Shaping an antibody Fv against fungalysin

The site considered here, on fungalysin from Paxillus involutus, poses a problem of mixed chemistry. A loop rich in nonpolar side chains lies beside a strand with exposed backbone groups, and charged residues border both. A binder has to cover the greasy surface while compensating the polar groups for any water it displaces.

The target sequence is: MSLWTRNLTFKSNDLGHDATLVLIFDKDIQGIYRDTSQVCWKALEFPAQGQYSANATFQNQIAFVKPEVEGGVIVGASAYTFVGFGQQTTLTKDGNNAYKFSTPAVVMGLPGMKNGCPDSEDVAMGIAGSNPGAPPVPALYFSDVPSKALLNSQFNPDLSAYITSQYREGEIIRGQVSSPVIWNYNLARLRESTTWALTYDPATGQYMLTQE

The starting Fv is: VH: DVQLQESGPSLVKPSQTLSLTCSVTGDSITDKFNSWIRKFPGNRLEYMGFVFIGDLTKYNPSLKSRISITRDTSKNQYYLDLNSVTTEDTATYYCANNFLDYWGQGTLVTVSA VL: DIVLTQSPATLSVTPGNSVSLSCRASQSVFGNLHWYQQKSHESPRLLIKYASRLESGIPSRFSGSGSGTDFTLSINSVETEDFGMYFCQQSNDYPVTFGGGTKLEIK

The two are predicted to dock like this:
């Protein structure tokens, strides 16, 4: 499996309203899906007036994360590790309750994480950032992964966009996003770099993203 | 479409090495798990092991000292060697790719004097 | 290794009737349990992965349920093409292991 990247550019010109474009990955992935929540991956703010451009970069490199959560938002990680194709890692907790992921090793199966802690643990799946060495950006949240359970996940880069100010980056999404989906693509099927125009139609009250 | 086909001898004598080939068409083996599984008389299945990228292998601990799985990506083939066989190794041997999505038809190997 | 026990060993059914096949694990495999069909002289065919997710191209009369240690494969309105062997496989622990199978045969 080779790494690939998708660079998404979103542009506006005199949008007429301040707007937040929220990017959220689909939670329908292979593996154990019980108690899976979406996480607000990106929240891009567009001004009402003038020309503006914002970027989001996806790299098909995933990590498992032991998240630190405050007020329903993932604000940090107690531990994380990136896993490659066919690799598994084990989450453990030492005598001081410090979390650690084992060095990923090839086993057989989808990228995976086993909960080696004595109790159920919440975990997240994150995506590599564009900068080398940056911590993963959370995309999915898995509640109450039982002790000894193997969480397998073939991440599906099916991405949806919404106009809403309801969420901030890292926020765990309970239930469904109430705003309409205005854009949905599987990033594996896009070209490496794509540009999208964000427009507002006052006659319908709808936002649209159209490819340039 | 991916197809796997096992080939090799149908009869092997005790103490010899059982050697089988899996020929794969319709997809490359290079970035896949290339697995062997066997089915004993009485329908018991046993996962034997895999070869993976970089010729990395992992075997069922029950077979570790006797088993070798190798591959030739230029021929899109991979191989099973099982050393020092006994009559208890009589089984139908299957190759399967990746996450055991696609299996070959199986080849019966009898270990008999 | 995790032992998977399937029951019954043989199940006789008249076409048109529905059946349920059982797979029980010696310890929890959570949702990491998969079902295969194998007809005589054919390759095994993946039916269901992760306990209940139907594989593409498999008829909707097949369904799976369960978690932890108890799992069920159900076939609604059995058709003549459905006769053969069915086995479960767990992927929670390496090495992956398989059940002993249930033979579905015509009554």
């Amino acid at each position: 499996m080779s790494l690939w990247t998708r660079n998404l550019t979103f542009k506006s010109n005199d949008l007429g309203h301040d707007a937040t474009l929220v990017l959220i990955f689909d939670k329908d992935i292979q593996g154990i899906y019980r108690d899976t929540s979406q996480v607000c991956w990106k929240a891009l703010e567009f001004p009402a007036q003038g020309q503006y451009s914002a970027n989001a970069t996806f790299q098909n490199q995933i990590a498992f994360v032991k998240p630190e959560v405050e007020g329903g938002v993932i604000v940090g990680a107690s531990a994380y590790t990136f896993v490659g194709f066919g690799q598994q890692t084990t989450l453990t907790k030492d005598g001081n309750n410090a979390y650690k992921f084992s060095t990923p090793a090839v086993v057989m199966g989808l990228p995976g994480m086993k909960n080696g802690c004595p109790d159920s643990e919440d975990v997240a799946m994150g995506i590599a950032g564009s900068n080398p060495g940056a911590p993963p950006v959370p995309a999915l949240y898995f509640s109450d992964v039982p002790s000894k359970a193997l969480l397998n996940s073939q991440f599906n880069p099916d991405l949806s966009a919404y106009i809403t100010s309801q969420y901030r980056e890292g926020e765990i999404i309970r239930g469904q996003v109430s705003s309409p989906v205005i854009w949905n693509y599987n990033l594996a099927r896009l070209r490496e770099s794509t540009t999208w125009a964000l427009t507002y139609d006052p006659a319908t009250g709808q936002y649209m993203l159209t490819q340039e | 479409d991916v197809q796997l086909q096992e080939s090799g001898p149908s009869l092997v004598k005790p103490s010899q090495t059982l050697s089988l080939t899996c020929s794969v068409t319709g997809d490359s083996i290079t970035d896949k798990f290339n697995s062997w599984i066997r089915k004993f008389p009485g329908n018991r299945l046993e996962y034997m092991g895999f070869v993976f990228i970089g010729d990395l292998t992992k075997y069922n601990p029950s077979l570790k000292s006797r088993i070798s799985i190798t591959r030739d990506t230029s021929k899109n083939q991979y191989y099973l060697d099982l050393n020092s066989v006994t009559t208890e190794d009589t089984a139908t041997y299957y190759c399967a790719n990746n996450f055991l999505d696609y299996w070959g038809q199986g080849t019966l190997v009898t270990v008999s004097a | 290794d995790i032992v998977l026990t399937q029951s019954p060993a043989t199940l006789s059914v008249t076409p048109g009737n529905s059946v349920s096949l059982s797979c029980r694990a010696s310890q929890s495999v959570f949702g990491n349990l998969h079902w295969y069909q194998q007809k005589s002289h054919e390759s095994p065919r993946l039916l269901i992965k992760y306990a209940s997710r139907l594989e593409s191209g498999i008829p909707s009369r097949f369904s799976g349920s369960g978690s932890g240690t108890d799992f069920t494969l159900s076939i609604n309105s059995v058709e003549t093409e459905d006769f053969g062997m069915y086995f479960c496989q767990q992927s929670n622990d390496y090495p992956v292991t398989f059940g002993g199978g249930t033979k579905l045969e015509i009554k």

All structures here are modeled, and every effect on binding is a prediction rather than a measurement. HC and LC mark residues of the binder's heavy and light chains, and residues without a chain label belong to the target. Numbering is sequential along each chain and follows no antibody convention.

In the starting model, HC F33, HC Y47, HC F50, HC F52, HC L56, HC F99, HC L100, LC Y94 and LC V96 gather around the target loop from V106 to L110. LC F30, LC N32 and LC N92 meet the stretch from P146 to L150. Salt bridges join LC D93 to K114 and LC R53 to D28.

1. The first mutant combines HC N98W and LC S91K, each in the third complementarity-determining region (CDR3) of its chain. The original asparagine grazes F85 and M108, and the serine grazes L150 and N152. The pair leaves the predicted hold on the target far looser than that of the starting design, which is kept. The model cannot place this mutant reliably. Larger side chains may crowd the interface, but the effects of the two cannot be separated.

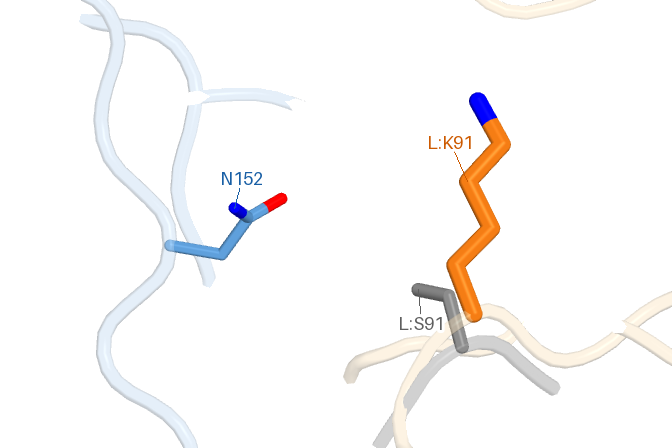
LC S91K is shown near target N152, with the old side chain in gray, the new one in orange and the target in blue. Only one of the repeated predictions is pictured each time, with dashes for its possible hydrogen bonds; a bond that most other predictions lack is treated as absent in the text.

2. LC N32Y replaces a CDR1 asparagine that hydrogen-bonds to the backbone of L150. With it, the binder is predicted to grip the target worse, so the starting design stands. The tyrosine lies against I32, L150 and N152 and bonds to the backbone of L150 and N152, while LC Y50 loses contact with G31. Fitting the ring may disturb its neighbors at a cost that the added contacts do not repay.

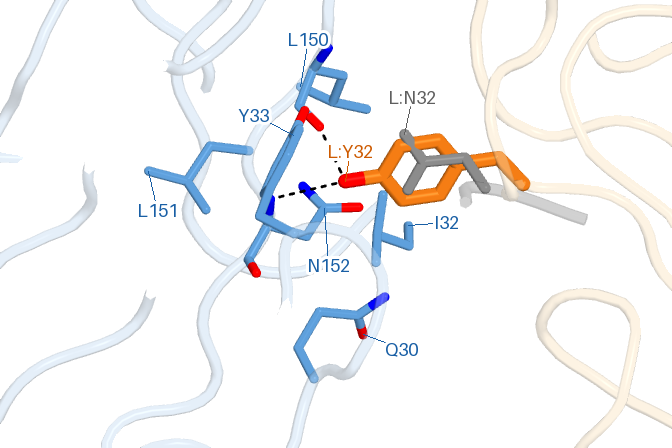
LC N32Y is shown among target residues including I32, L150 and N152.

3. LC S91L changes only the CDR3 serine that lightly brushes L150 and N152. Per the model, it probably impairs recognition of the target severely, and it is discarded. No dependable binding arrangement emerges. Because leucine is uncharged, the result suggests that extra bulk, or loss of the hydroxyl, is enough to upset this position.

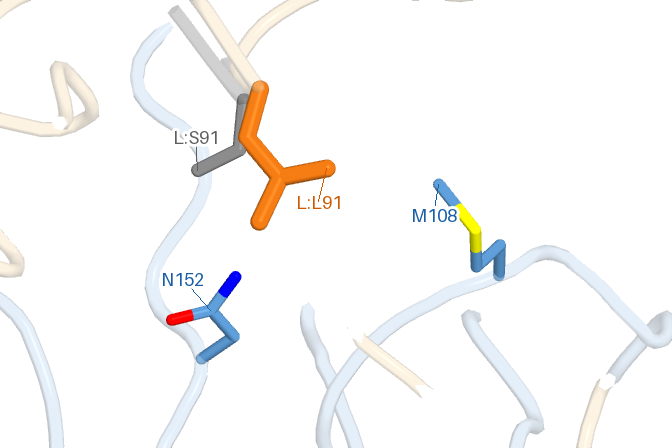
LC S91L is shown with target M108 and N152.

4. LC F30I puts a branched aliphatic side chain in place of a CDR1 ring that rests on P146, K148 and A149. The binder is expected to bind about as tightly as before, and the substitution is not carried forward. Isoleucine keeps P146 and A149 and trades K148 for Y33. Nonpolar coverage seems to matter more here than aromaticity.

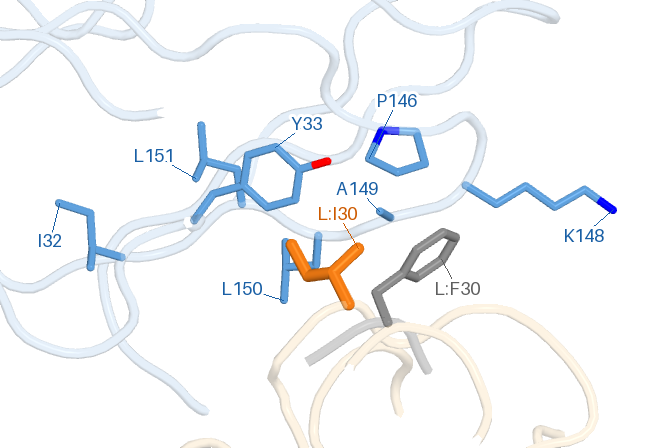
LC F30I is shown among target residues including Y33, P146, K148 and A149.

5. HC I53R alters a CDR2 residue that makes only glancing contact with M1. The substitution reads as a predicted gain for binding, and this mutant becomes the best design so far. The arginine merely skims M1 and F85, so its contacts do not explain the gain. One possibility is that a position at the rim of the interface is better filled by a side chain that water solvates well.

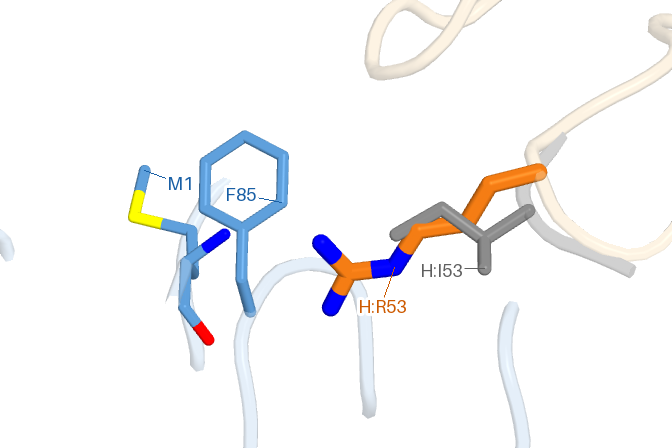
HC I53R is shown with target M1 and F85.

6. LC F30W and LC N92S are made together. The CDR1 phenylalanine covers P146, K148 and A149. The CDR3 asparagine hydrogen-bonds to the backbone of K148 and L150, and through its own backbone to K114. The pair leaves the computed hold far looser than in the best design so far and is dropped. The mutant has no well-defined position on the target. Serine may be too short to reach the strand, or tryptophan too large for its patch, but neither is tested alone.

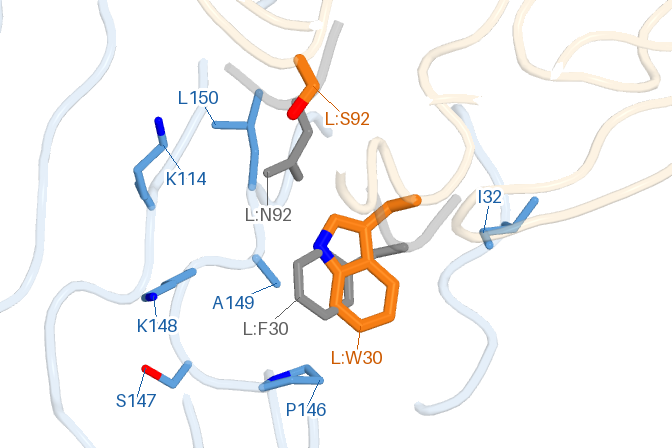
LC F30W and LC N92S are shown with target residues including K114, P146, K148, A149 and L150.

7. HC F33I is paired with LC N92L. The phenylalanine, in CDR1, contacts G86, V106 and M108, while the asparagine bonds to K114, K148 and L150. With both substitutions, the modeled binder grips the target far worse, and neither is kept. The complex is too uncertain for new contacts to be assigned. Leucine is close to asparagine in size, but its side chain cannot form hydrogen bonds, which is a plausible cause. The branched isoleucine could also contribute.

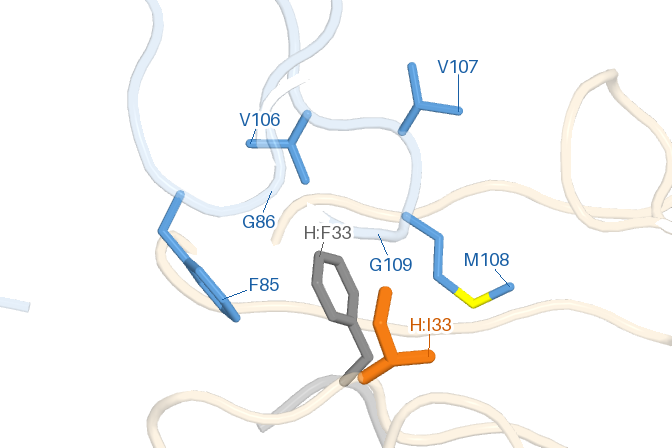
HC F33I is overlaid on the earlier design's pose, beside target residues including G86, V106 and M108.

8. LC Q27R places a positive charge at a CDR1 position that only just reaches K148. According to the model, it probably impairs recognition of the target, so glutamine stays. The arginine finds no lasting partner, although LC Y50 gains a hydrogen bond to N152. Repulsion from the positive K148 is a reasonable inference, and it illustrates why the value of an arginine depends on its surroundings.

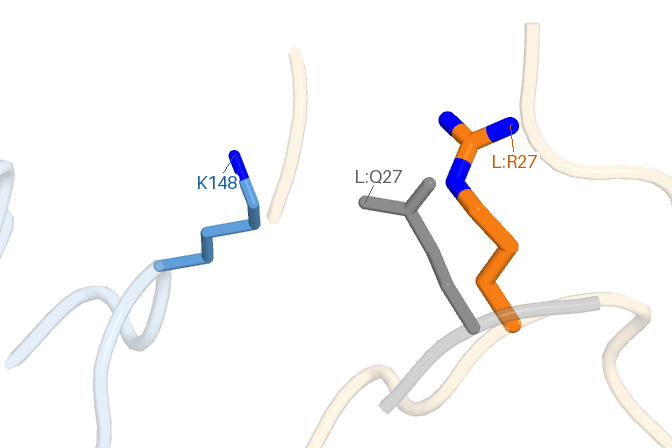
LC Q27R is shown with target K148.

9. HC F99L and LC N92Q change both CDR3 loops. The phenylalanine sits against F85, G109 and L110, and the asparagine bonds to K114 and the backbone of K148 and L150. With this pair, the binder is expected to bind more tightly, and both join HC I53R in the best design so far. Leucine keeps the ring's partners, and neighboring HC N98 now settles against F85. Glutamine retains the bonds to K148 and L150, though the one to K114 is gone. Conserving the amide probably preserves the link to the strand, while the smaller leucine may ease packing. The credit belongs to the pair.

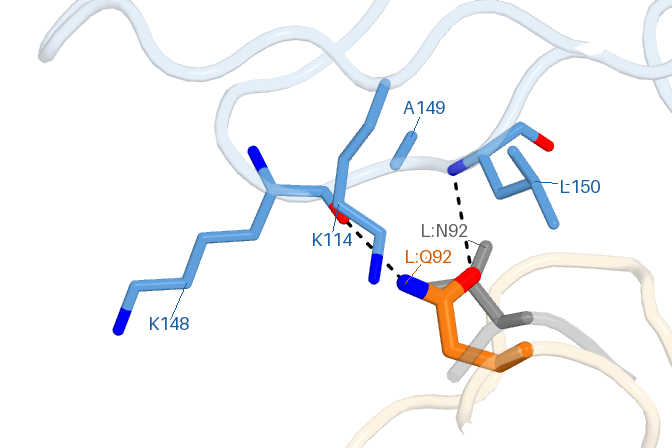
LC N92Q is shown with target K114, K148, A149 and L150.

10. HC F33M in CDR1 accompanies LC R53Y in CDR2. At this stage the phenylalanine touches F85, G86, V106 and M108. The arginine forms a salt bridge with D28, bonds to the backbone of I29 and leans on Q30, but also lies near the positive R34. The pair amounts to a predicted gain for binding, and both are carried forward. Methionine contacts only M108, while tyrosine lies along Q30 and R34. Elsewhere, HC K58 gains V107 and LC Y94 gains M108, whereas HC L99 loses F85 and LC Y50 loses L110. Relief of charge repulsion may outweigh the lost salt bridge, and flexible methionine may let the target loop reseat, but their shares are unknown.

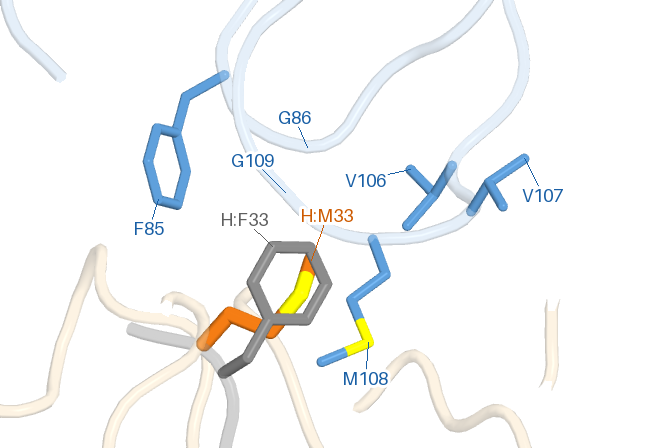
HC F33M is shown with target F85, G86 and V106 through G109.

11. LC S91Y and LC Y94K both fall in CDR3. The serine is in faint contact with L150, and the original tyrosine covers V107 and M108. Together they leave the predicted hold far looser, and the best design so far is unchanged. LC Y91 reaches G109 and L110, but LC K94 scarcely meets M108, and HC L100 loses M108 as well. Uncovering the nonpolar loop probably hurts, whether through the charged lysine, the bulk at LC position 91, or both.

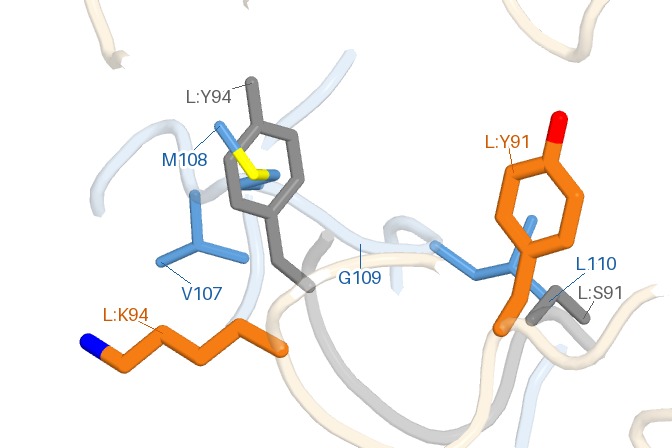
LC S91Y and LC Y94K are shown with target V107, M108, G109 and L110.

12. LC G31Y is combined with LC Q92M. The CDR1 glycine brushes I32, and the CDR3 glutamine bonds to the backbone of K148 and L150. With these substitutions, the binder is computed to grip the target far worse, so both are set aside. Tyrosine meets Y33, and methionine rests on A149 and L150 without hydrogen bonds. LC N32 also trades its bond to the L150 backbone for one to N152, amid other shifts in packing. The new nonpolar contacts seem a poor exchange for backbone bonds, although replacing glycine may also strain the loop.

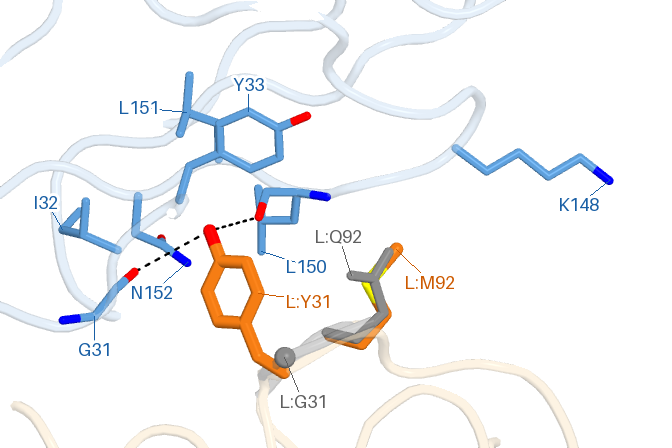
LC Q92M and LC G31Y are shown with target residues including I32, Y33, K148 and L150.

13. LC F30T and LC G31E alter adjacent CDR1 residues, the ring over P146, K148 and A149 and the glycine near I32. Per the model, the pair probably impairs recognition greatly, and it is not retained. Threonine keeps only A149, and glutamate hardly engages R34 despite their opposite charges. The binder shifts on the target, separating HC F52 from V106 and HC K58 from V107. Lost nonpolar coverage or lost glycine flexibility could underlie this movement, which carries a light-chain change across to the heavy chain.

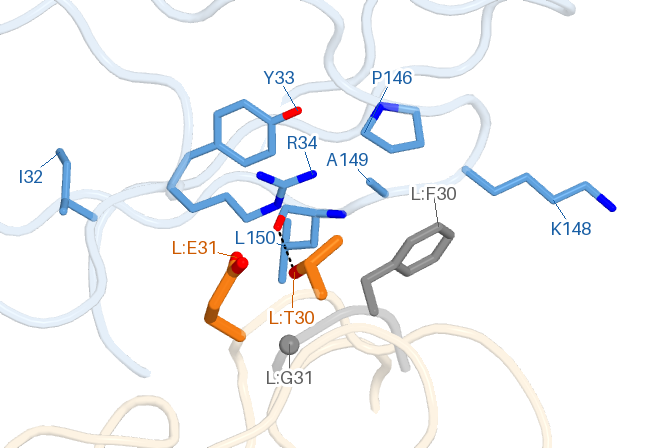
LC F30T and LC G31E are shown with target residues including I32, R34, P146 and A149.

14. LC Q92T shortens the CDR3 side chain that bonds to the backbone of K148 and L150. The binder is expected to bind much less tightly, so glutamine remains. The model yields no trustworthy placement for the mutant. Threonine can form hydrogen bonds, but it is short and branched, which suggests that this position needs the reach and geometry of an amide as well as polarity.

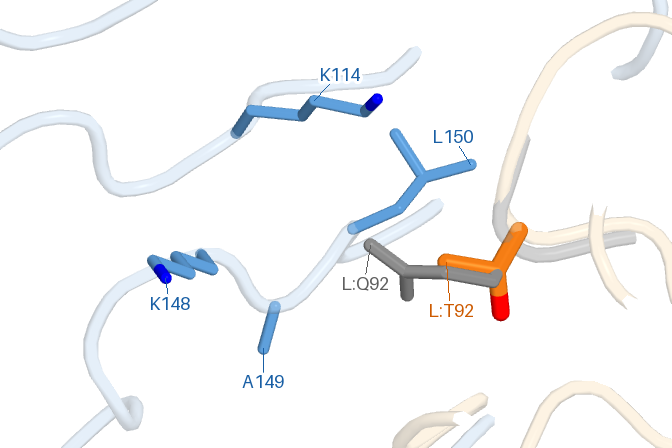
LC Q92T is shown with target K114, K148, A149 and L150.

The best design overall is mutant 10, which carries HC F33M, HC I53R, HC F99L, LC R53Y and LC N92Q. It is predicted to bind far better than the starting Fv, and its interface is modeled with confidence.

Its sequence is: VH: DVQLQESGPSLVKPSQTLSLTCSVTGDSITDKMNSWIRKFPGNRLEYMGFVFRGDLTKYNPSLKSRISITRDTSKNQYYLDLNSVTTEDTATYYCANNLLDYWGQGTLVTVSA VL: DIVLTQSPATLSVTPGNSVSLSCRASQSVFGNLHWYQQKSHESPRLLIKYASYLESGIPSRFSGSGSGTDFTLSINSVETEDFGMYFCQQSQDYPVTFGGGTKLEIK

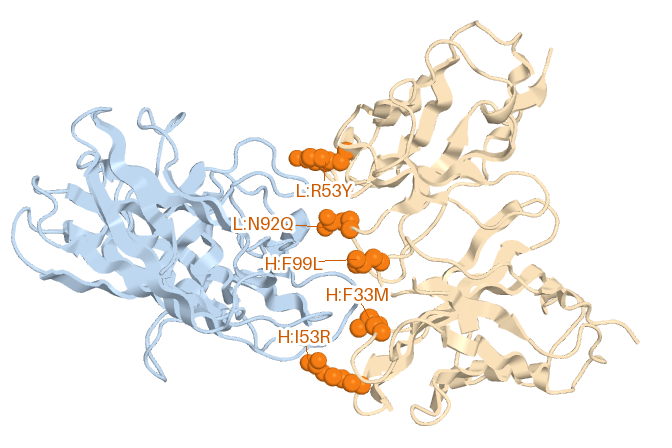
The whole final complex is shown with the target in pale blue, the binder in pale orange and the side chains that differ from the start as orange spheres.

The predictions favor a binder that surrounds the target loop from V106 to L110 with nonpolar and aromatic side chains. HC M33, HC Y47, HC F50, HC L100, LC Y94 and LC V96 enclose M108, while HC F52, HC L56 and HC L99 cover its flanks. Rings are not required at HC positions 33 and 99, where methionine and leucine each appear in a favorable pair. LC position 30 suits a nonpolar residue, either phenylalanine or isoleucine, over P146 and A149.

Along the target strand, the predictions favor amides that bond to the backbone: asparagine at LC position 32, and glutamine or asparagine at LC position 92. At the edges, the preferred design keeps LC D93 against K114, sets neutral LC Y53 beside R34 and has arginine at HC position 53. The changes to avoid are enlarging LC S91, removing either amide, and adding positive charge at LC position 27 near K148. On the weaker evidence of paired substitutions, LC G31 and LC Y94 are also best left in place.